Interviewer: What is the starting design, and how does it sit? The target is the Bacillota ribonuclease YqcG, or possibly one domain of it: MFKGTEGVSKPKPYSKNRPSYRKGQVDEVWENAKDTLTGKVYDPTGKEITWDKTKPRNGQWDMGHIPGEKYSEIHELYMDGTITKKEFLEWYKNSKNYRPELPSTNRGHKYE

The binder is a nanobody, numbered sequentially along its chain: EVQLVESGGGLVQPGGSLRLSCVGSGRSIFLLPQGWYRQAPGQEPEFLARIRFLGETSYADSVKGRFTISRDLAKSTVYLQMDYLKPEDTAVYYCNAQRGRRSEQAWGQGTQVTVSS

Backbone model:
Amino acid sequence: MFKGTEGVSKPKPYSKNRPSYRKGQVDEVWENAKDTLTGKVYDPTGKEITWDKTKPRNGQWDMGHIPGEKYSEIHELYMDGTITKKEFLEWYKNSKNYRPELPSTNRGHKYE
Amino acid sequence: EVQLVESGGGLVQPGGSLRLSCVGSGRSIFLLPQGWYRQAPGQEPEFLARIRFLGETSYADSVKGRFTISRDLAKSTVYLQMDYLKPEDTAVYYCNAQRGRRSEQAWGQGTQVTVSS
């Protein structure tokens, strides 16, 4: 049996299991996105998003990153030592780096 | 990818001040550590100052208290304010953005600073 464990690379931190959001972060992203005149939230394509807080958020709307700050790109900067773990986590846990998106809108970002 | 352009160099008398600018382009410029180095003829390059993603700054002992690094994120610009200039500050000044290891650094073209009476 040639099951040598010495050639198996370790999983990269946060590559498959992203950090937890900060307590209250999801609510902040939602509140920050409310239109000041209507009180409604719209995804980047202009479609209204509604949120039933009595049900799981999953399937209702996603924590979309602002353009040009994909998770994979920023995670790469952490992995190559450009930014520290603290800097990466501070970025991830900052509500201003997100906007609500419908799952259908966000789908292209996931498959890219 | 990352492109950096320095400006603001020139001739200044001892005791004078000068502000260098470094305009950056590229998608992740504000996420990268950015800094200033200088090189006088026949000498090794010298680190001067760095500003990191979250705004933390650091300085070489030789310039601490006289030089200040700052930035304007909206303009993708990093500044080096140089006060109380001395003849030994004469050098070509380079701005730099660092990605990962040192060999993956982006450098500007350099701007000459001459401190002379």

Designer: All structures and binding effects here are computed, not measured. In CDR1, the binder's R27 rests against target G68, and L31 against target I74 and L77. In CDR2, R52 forms a salt bridge with target E87, while F53 and L54 lie along that residue's helix. In CDR3, R99 and G100 meet target L77, D80 and T82.

Interviewer: The first trial is L54M. What does that leucine touch?

Designer: Target E87 and E90. The mutation is expected to hurt, and the variant has no reliable pose. Methionine is hydrophobic too, so leucine's compact, branched shape may matter.

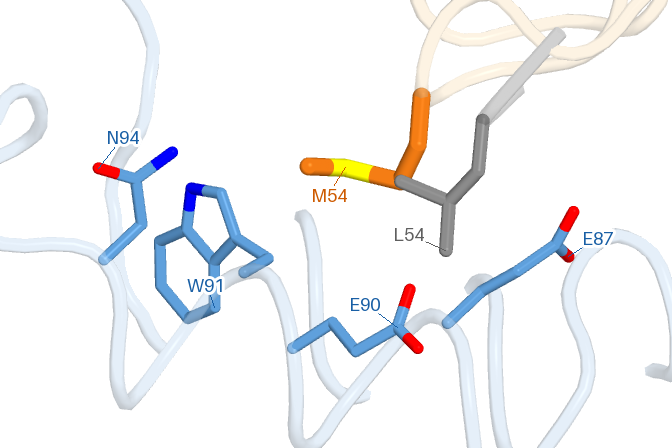
L54M beside target E87, E90 and W91, with the old side chain gray, the new one orange and target residues blue. In every panel, a dashed line is a polar contact in that particular model; the discussion ignores those that don't recur across predictions.

Interviewer: What about F53Y with L54H?

Designer: The binder's F53 lies against target E87 and W91, next to L54. Computed binding goes down, with no dependable placement. Both mutations add polarity, but their effects can't be separated here.

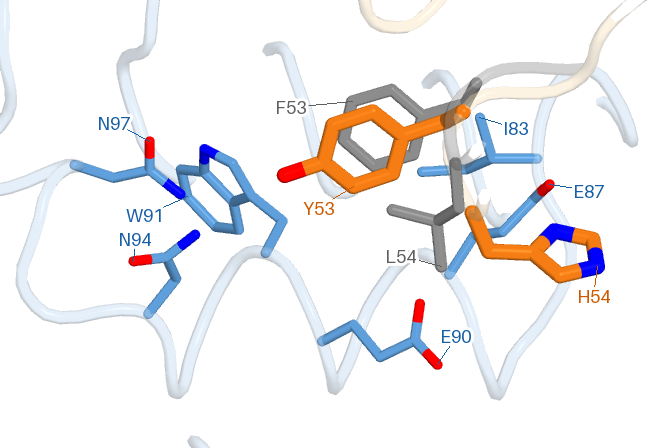
F53Y and L54H near target E87, E90 and W91.

Interviewer: And P33D, in CDR1?

Designer: The proline only grazes target T82. The mutation is predicted to be very harmful, leaving the pose uncertain. So slight a contact doesn't explain that. Proline may brace the loop, and aspartate brings negative charge toward an acidic surface.

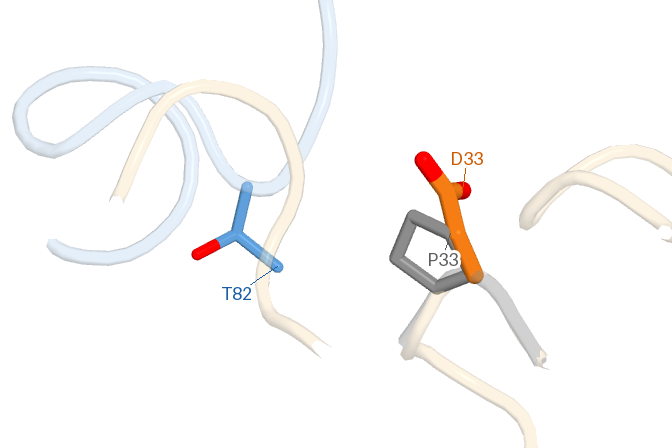
P33D near target T82, with the variant laid onto the earlier design's pose.

Interviewer: How does L32N with G100D fare?

Designer: The binder's L32 brushes target L77 and T82, and the G100 backbone hydrogen-bonds to T82. The predicted effect is strongly negative, and no trustworthy pose emerges. An aspartate near target D80 could be repelled, though losing the leucine may also count.

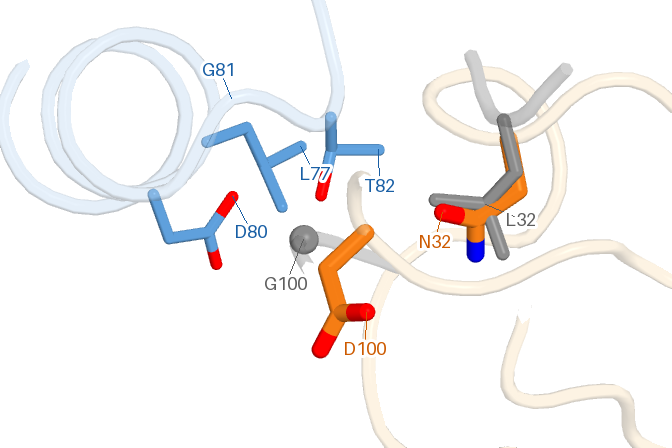
G100D and L32N around target L77, D80 and T82.

Interviewer: What does F53N do?

Designer: It removes the ring lying against target E87 and W91. This is expected to hurt, and the binder's position becomes unclear. A small polar amide probably covers the tryptophan poorly.

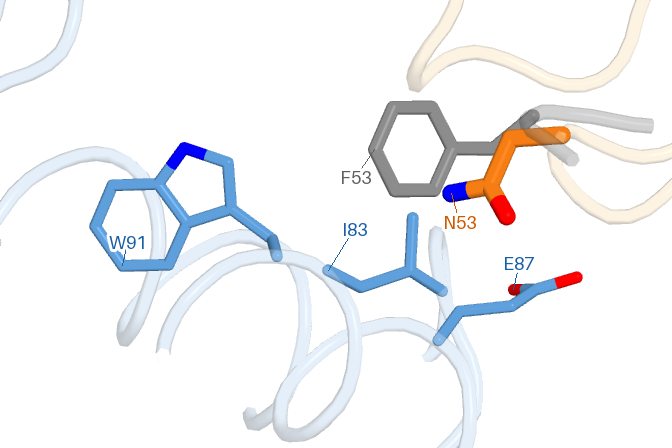
F53N facing target I83, E87 and W91.

Interviewer: Take P33F with R99L.

Designer: The binder's P33 is just within reach of target T82, while R99 leans on L77 and forms a salt bridge with D80. Computed binding goes down, without a convincing pose. Leucine cannot pair with aspartate, and phenylalanine may reshape CDR1; either could be responsible.

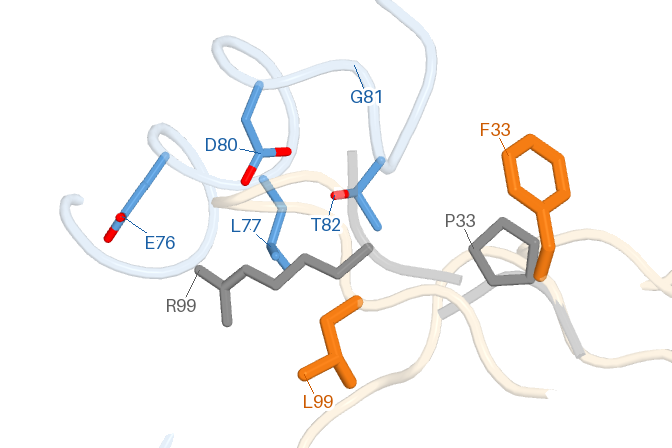
R99L and P33F near target L77, D80 and T82, with the variant laid onto the earlier design's pose.

Interviewer: And Q98N with R99Y?

Designer: The binder's Q98 skims target T82, beside the arginine that meets L77 and D80. The pair is predicted to be harmful, with no settled arrangement. The loss of R99's charge is again a possible cause, though it is not isolated.

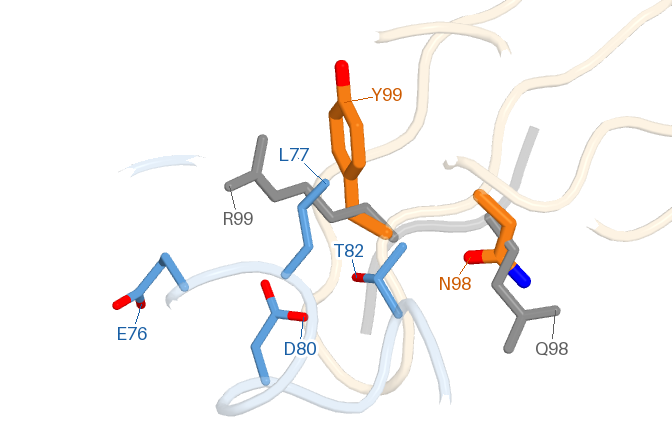
R99Y and Q98N near target L77, D80 and T82.

Interviewer: L54R puts a positive charge near glutamates. What happens?

Designer: It replaces the leucine resting on target E87 and E90, and the predicted effect is strongly negative. No reliable pose remains. Opposite charges need suitable geometry, and this spot seems to prefer a compact hydrophobic group against the glutamates' carbon stems.

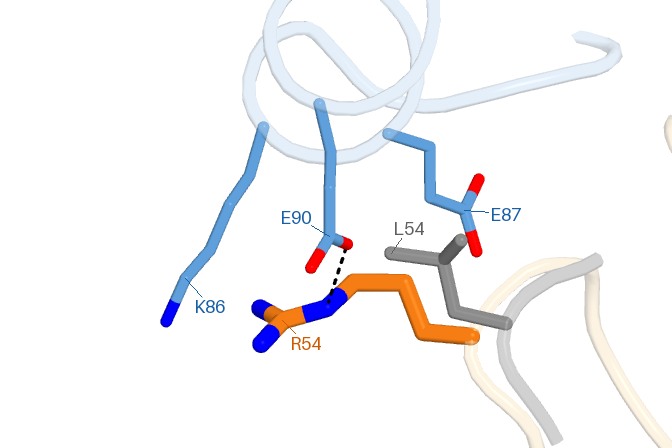
L54R alongside target K86, E87 and E90.

Interviewer: What about R52N?

Designer: That arginine makes the salt bridge with target E87. The mutation is expected to hurt, and the placement is doubtful. Asparagine is shorter and neutral, so it presumably cannot replace that link.

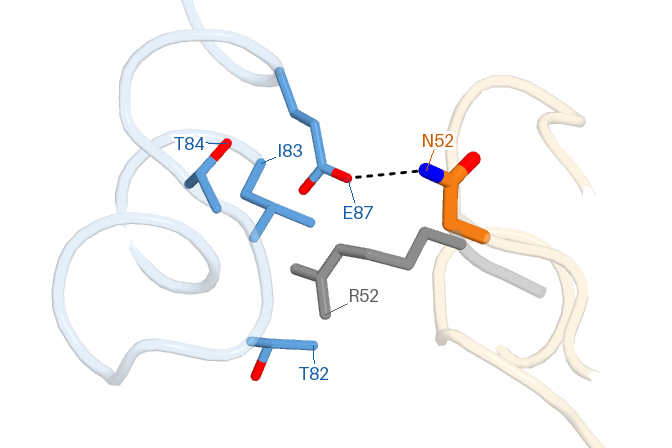
R52N near target T82, T84 and E87.

Interviewer: And S28N together with R52H?

Designer: The binder's S28 has no lasting target contact, while R52 pairs with E87. Computed binding goes down, again with no clear pose. Histidine is short and mostly uncharged, which fits the previous trial, but S28N may contribute.

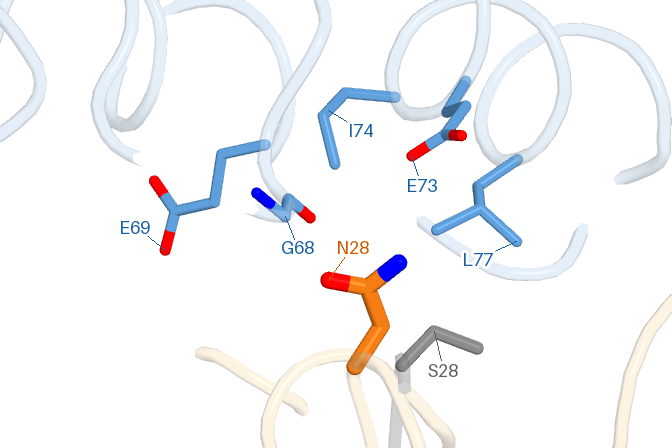
S28N near target E69, E73 and L77.

Interviewer: How about L32A with F53M?

Designer: The binder's L32 lightly meets target L77 and T82, and F53 covers E87 and W91. Together the mutations are predicted to be harmless but no gain, so the starting design remains the incumbent. The pose shifts: M53 contacts target I83, E87 and W91, and A32 just reaches T82. The binder's L31 trades target L77 for E69, and R99 loses its bridge to D80. A sizeable hydrophobic residue seems workable at 53, even without a ring.

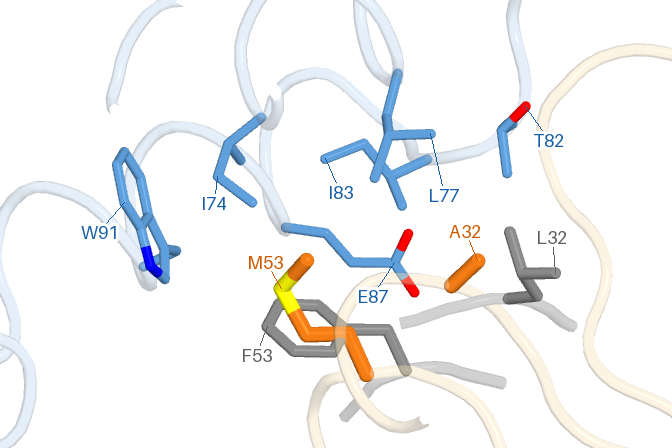
F53M and L32A among target L77, T82, I83, E87 and W91.

Interviewer: What does F30S do?

Designer: This CDR1 phenylalanine has no consistent contact with the target. The mutation is expected to help, and the variant becomes the incumbent. Serine makes no steady contact either, but the binder's R27 gains a salt bridge with target E76, L31 reaches E73, and F53 reaches I74. The benefit looks indirect: shedding an idle ring may let CDR1 settle differently.

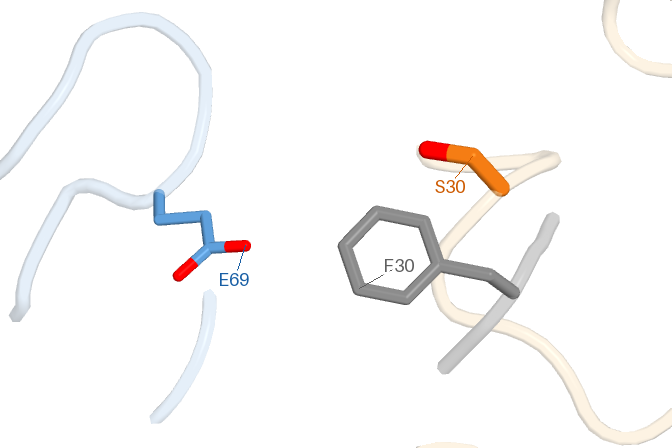
F30S near target E69.

Interviewer: On that incumbent, what about L54R with R99D?

Designer: The binder's L54 still lies on target E87 and E90, while R99 now only brushes L77, D80 and T82. The pair is predicted to be very harmful and yields no credible pose. L54R was already costly alone, and aspartate at 99 could add repulsion from target D80.

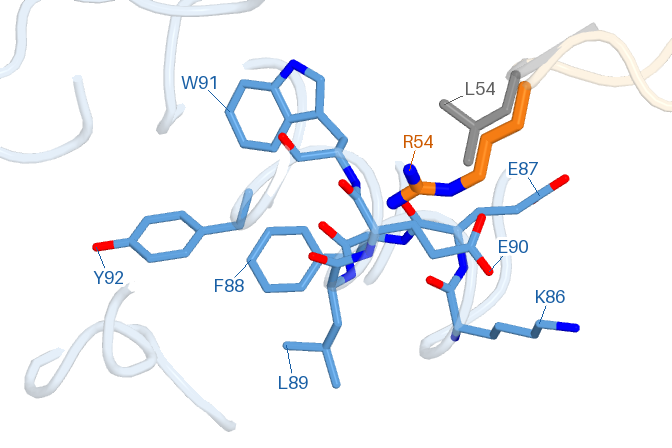
L54R near target K86, E87 and E90, with the variant laid onto the earlier design's pose.

Interviewer: And L31F with F53Y?

Designer: In the incumbent, L31 contacts target E73, I74 and L77, and F53 contacts I74, I83, E87 and W91. Computed binding goes up, and both mutations are carried forward. F31 spans target E69, I74, L77 and W91, Y53 keeps E87 and W91, and L32 settles against T82. The binder loses R27's bridge to target E76 and a hydrogen bond from S28 to E73, but its E56 also stops crowding the like-charged E87. The larger ring at 31 plausibly fills the hydrophobic patch between the helices, though neither mutation is isolated.

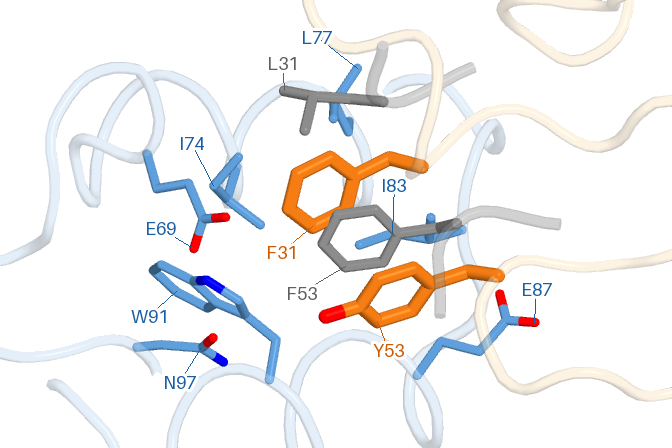
L31F and F53Y among target E69, I74, L77, E87 and W91.

Interviewer: What follows from Y53N?

Designer: The tyrosine rests on target E87 and W91, and replacing it has a negative predicted effect. Asparagine keeps E87 but loses W91, while the binder's L54 picks up target K86. As with F53N, this suggests that 53 needs enough nonpolar bulk to cover the tryptophan.

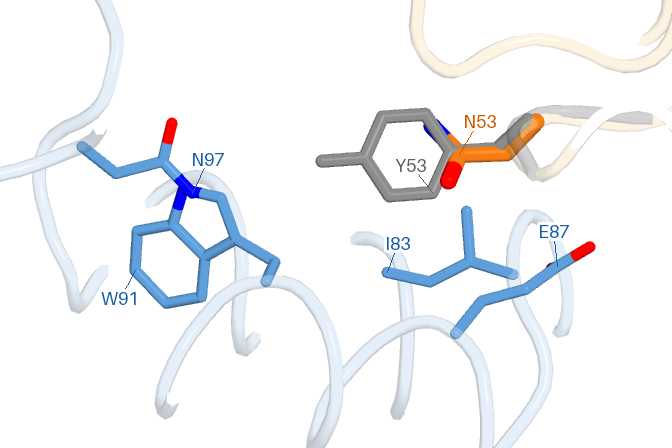
Y53N beside target E87 and W91.

Interviewer: How about G100V with R101N, in CDR3?

Designer: The binder's G100 backbone bonds to target T82, while R101 makes a backbone-to-backbone hydrogen bond with D80 and touches G81. The pair is expected to hurt. Yet V100 keeps its bond and nestles against G81 and T82, and N101 bonds to the D80 backbone. The binder's R99 gains contact with target L77 and T82, and R102 bridges to E76, although L32 leaves T82. These contacts don't explain the decline; valine might strain a turn suited to glycine.

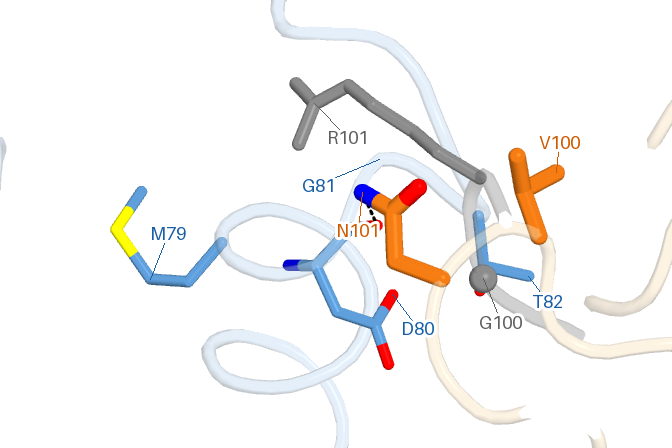
G100V and R101N along target D80, G81 and T82.

Interviewer: And F31L with Q98R?

Designer: The binder's F31 spans target E69, I74, L77 and W91, and Q98 grazes T82. Computed binding goes down. L31 touches I74, I83 and W91 but misses E69 and L77, and R98 still only grazes T82. The binder's L54 gains target K86, while L32 loses T82 and R101 loses D80 and G81. That fits a preference for the ring at 31, although Q98R may be disturbing CDR3.

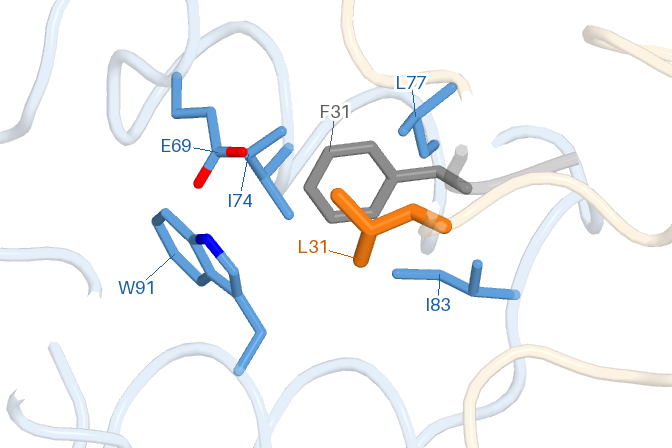
F31L among target E69, I74, L77, I83 and W91.

Interviewer: What about Y53T with R99K?

Designer: The binder's Y53 covers target E87 and W91, while R99 is only loosely in touch with L77, D80 and T82. The predicted effect is strongly negative. T53 contacts I83 instead of E87 and W91, and L32 comes off T82. This outcome comes despite K99 meeting L77 and bridging to D80, and R27 engaging E73 and E76. Uncovering the tryptophan is the likelier cause, given the asparagine trials, but lysine's share is unknown.

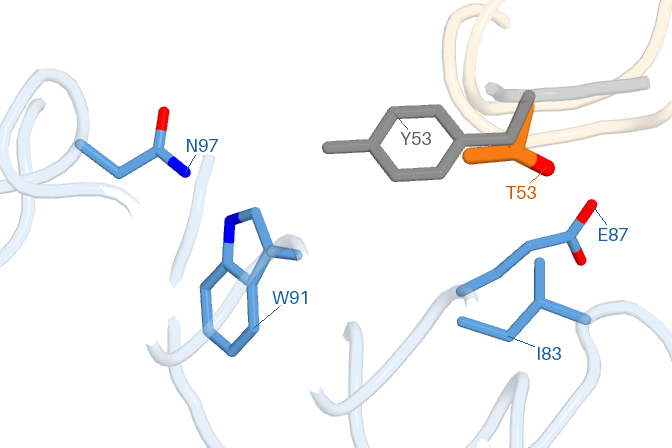
Y53T near target I83, E87 and W91.

Interviewer: And S28L with S30R?

Designer: The binder's S28 just brushes target L77, and S30 has no stable contact. The pair is predicted to be helpful and becomes the incumbent. L28 sits against L77, while R30 forms a salt bridge with target E69 and a hydrogen bond with N97. The binder's R99 also regains its hold on L77 and D80. Each new side chain seems to suit its neighbour, hydrocarbon beside leucine and positive charge beside glutamate, but their shares can't be separated.

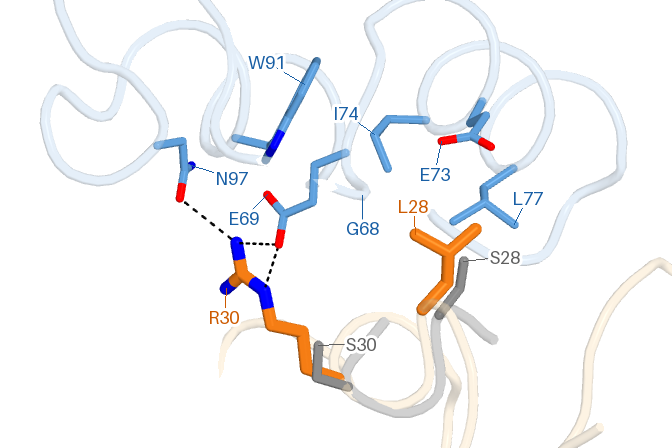
S28L and S30R near target E69, L77 and N97.

Interviewer: Which design comes out best overall?

Designer: That one, carrying S28L, F30R, L31F and F53Y relative to the start. Its predicted binding is far better, and its modelled interface is confident. The sequence is: EVQLVESGGGLVQPGGSLRLSCVGSGRLIRFLPQGWYRQAPGQEPEFLARIRYLGETSYADSVKGRFTISRDLAKSTVYLQMDYLKPEDTAVYYCNAQRGRRSEQAWGQGTQVTVSS

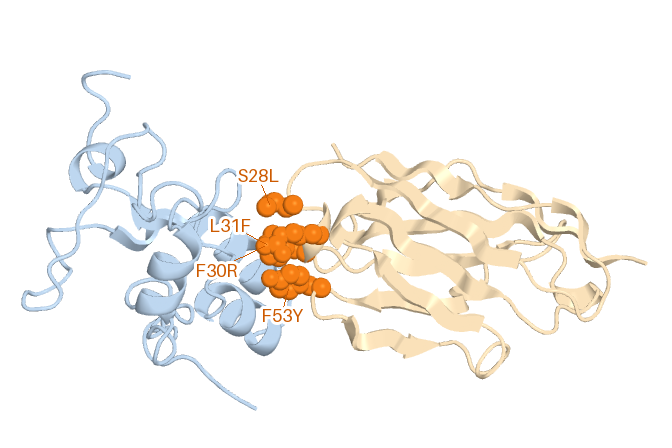
The whole final complex, with the target pale blue, the binder pale orange and the side chains that differ from the start as orange spheres.

Interviewer: So what does this target want from a binder?

Designer: The predictions favor hydrophobic cover for target I74, L77 and W91, ringed by well-placed positive charges. In the binder, that means leucine at 28, phenylalanine at 31, a large aromatic or hydrophobic residue at 53, and leucine at 54 against target E87 and E90. Arginines at 27, 30, 52 and 99 pair with target E73, E69, E87 and D80, respectively. The backbone at binder positions 100 and 101 holds target T82 and D80, and the predictions favor keeping G100 and P33.

They disfavor small polar residues at 53, short neutral ones at 52, and an idle phenylalanine at 30. Aspartate near target D80 and T82 also looks costly, though it is isolated only at binder position 33. And positive charge is not welcome everywhere on this acidic surface: arginine at 54 is predicted to be very harmful.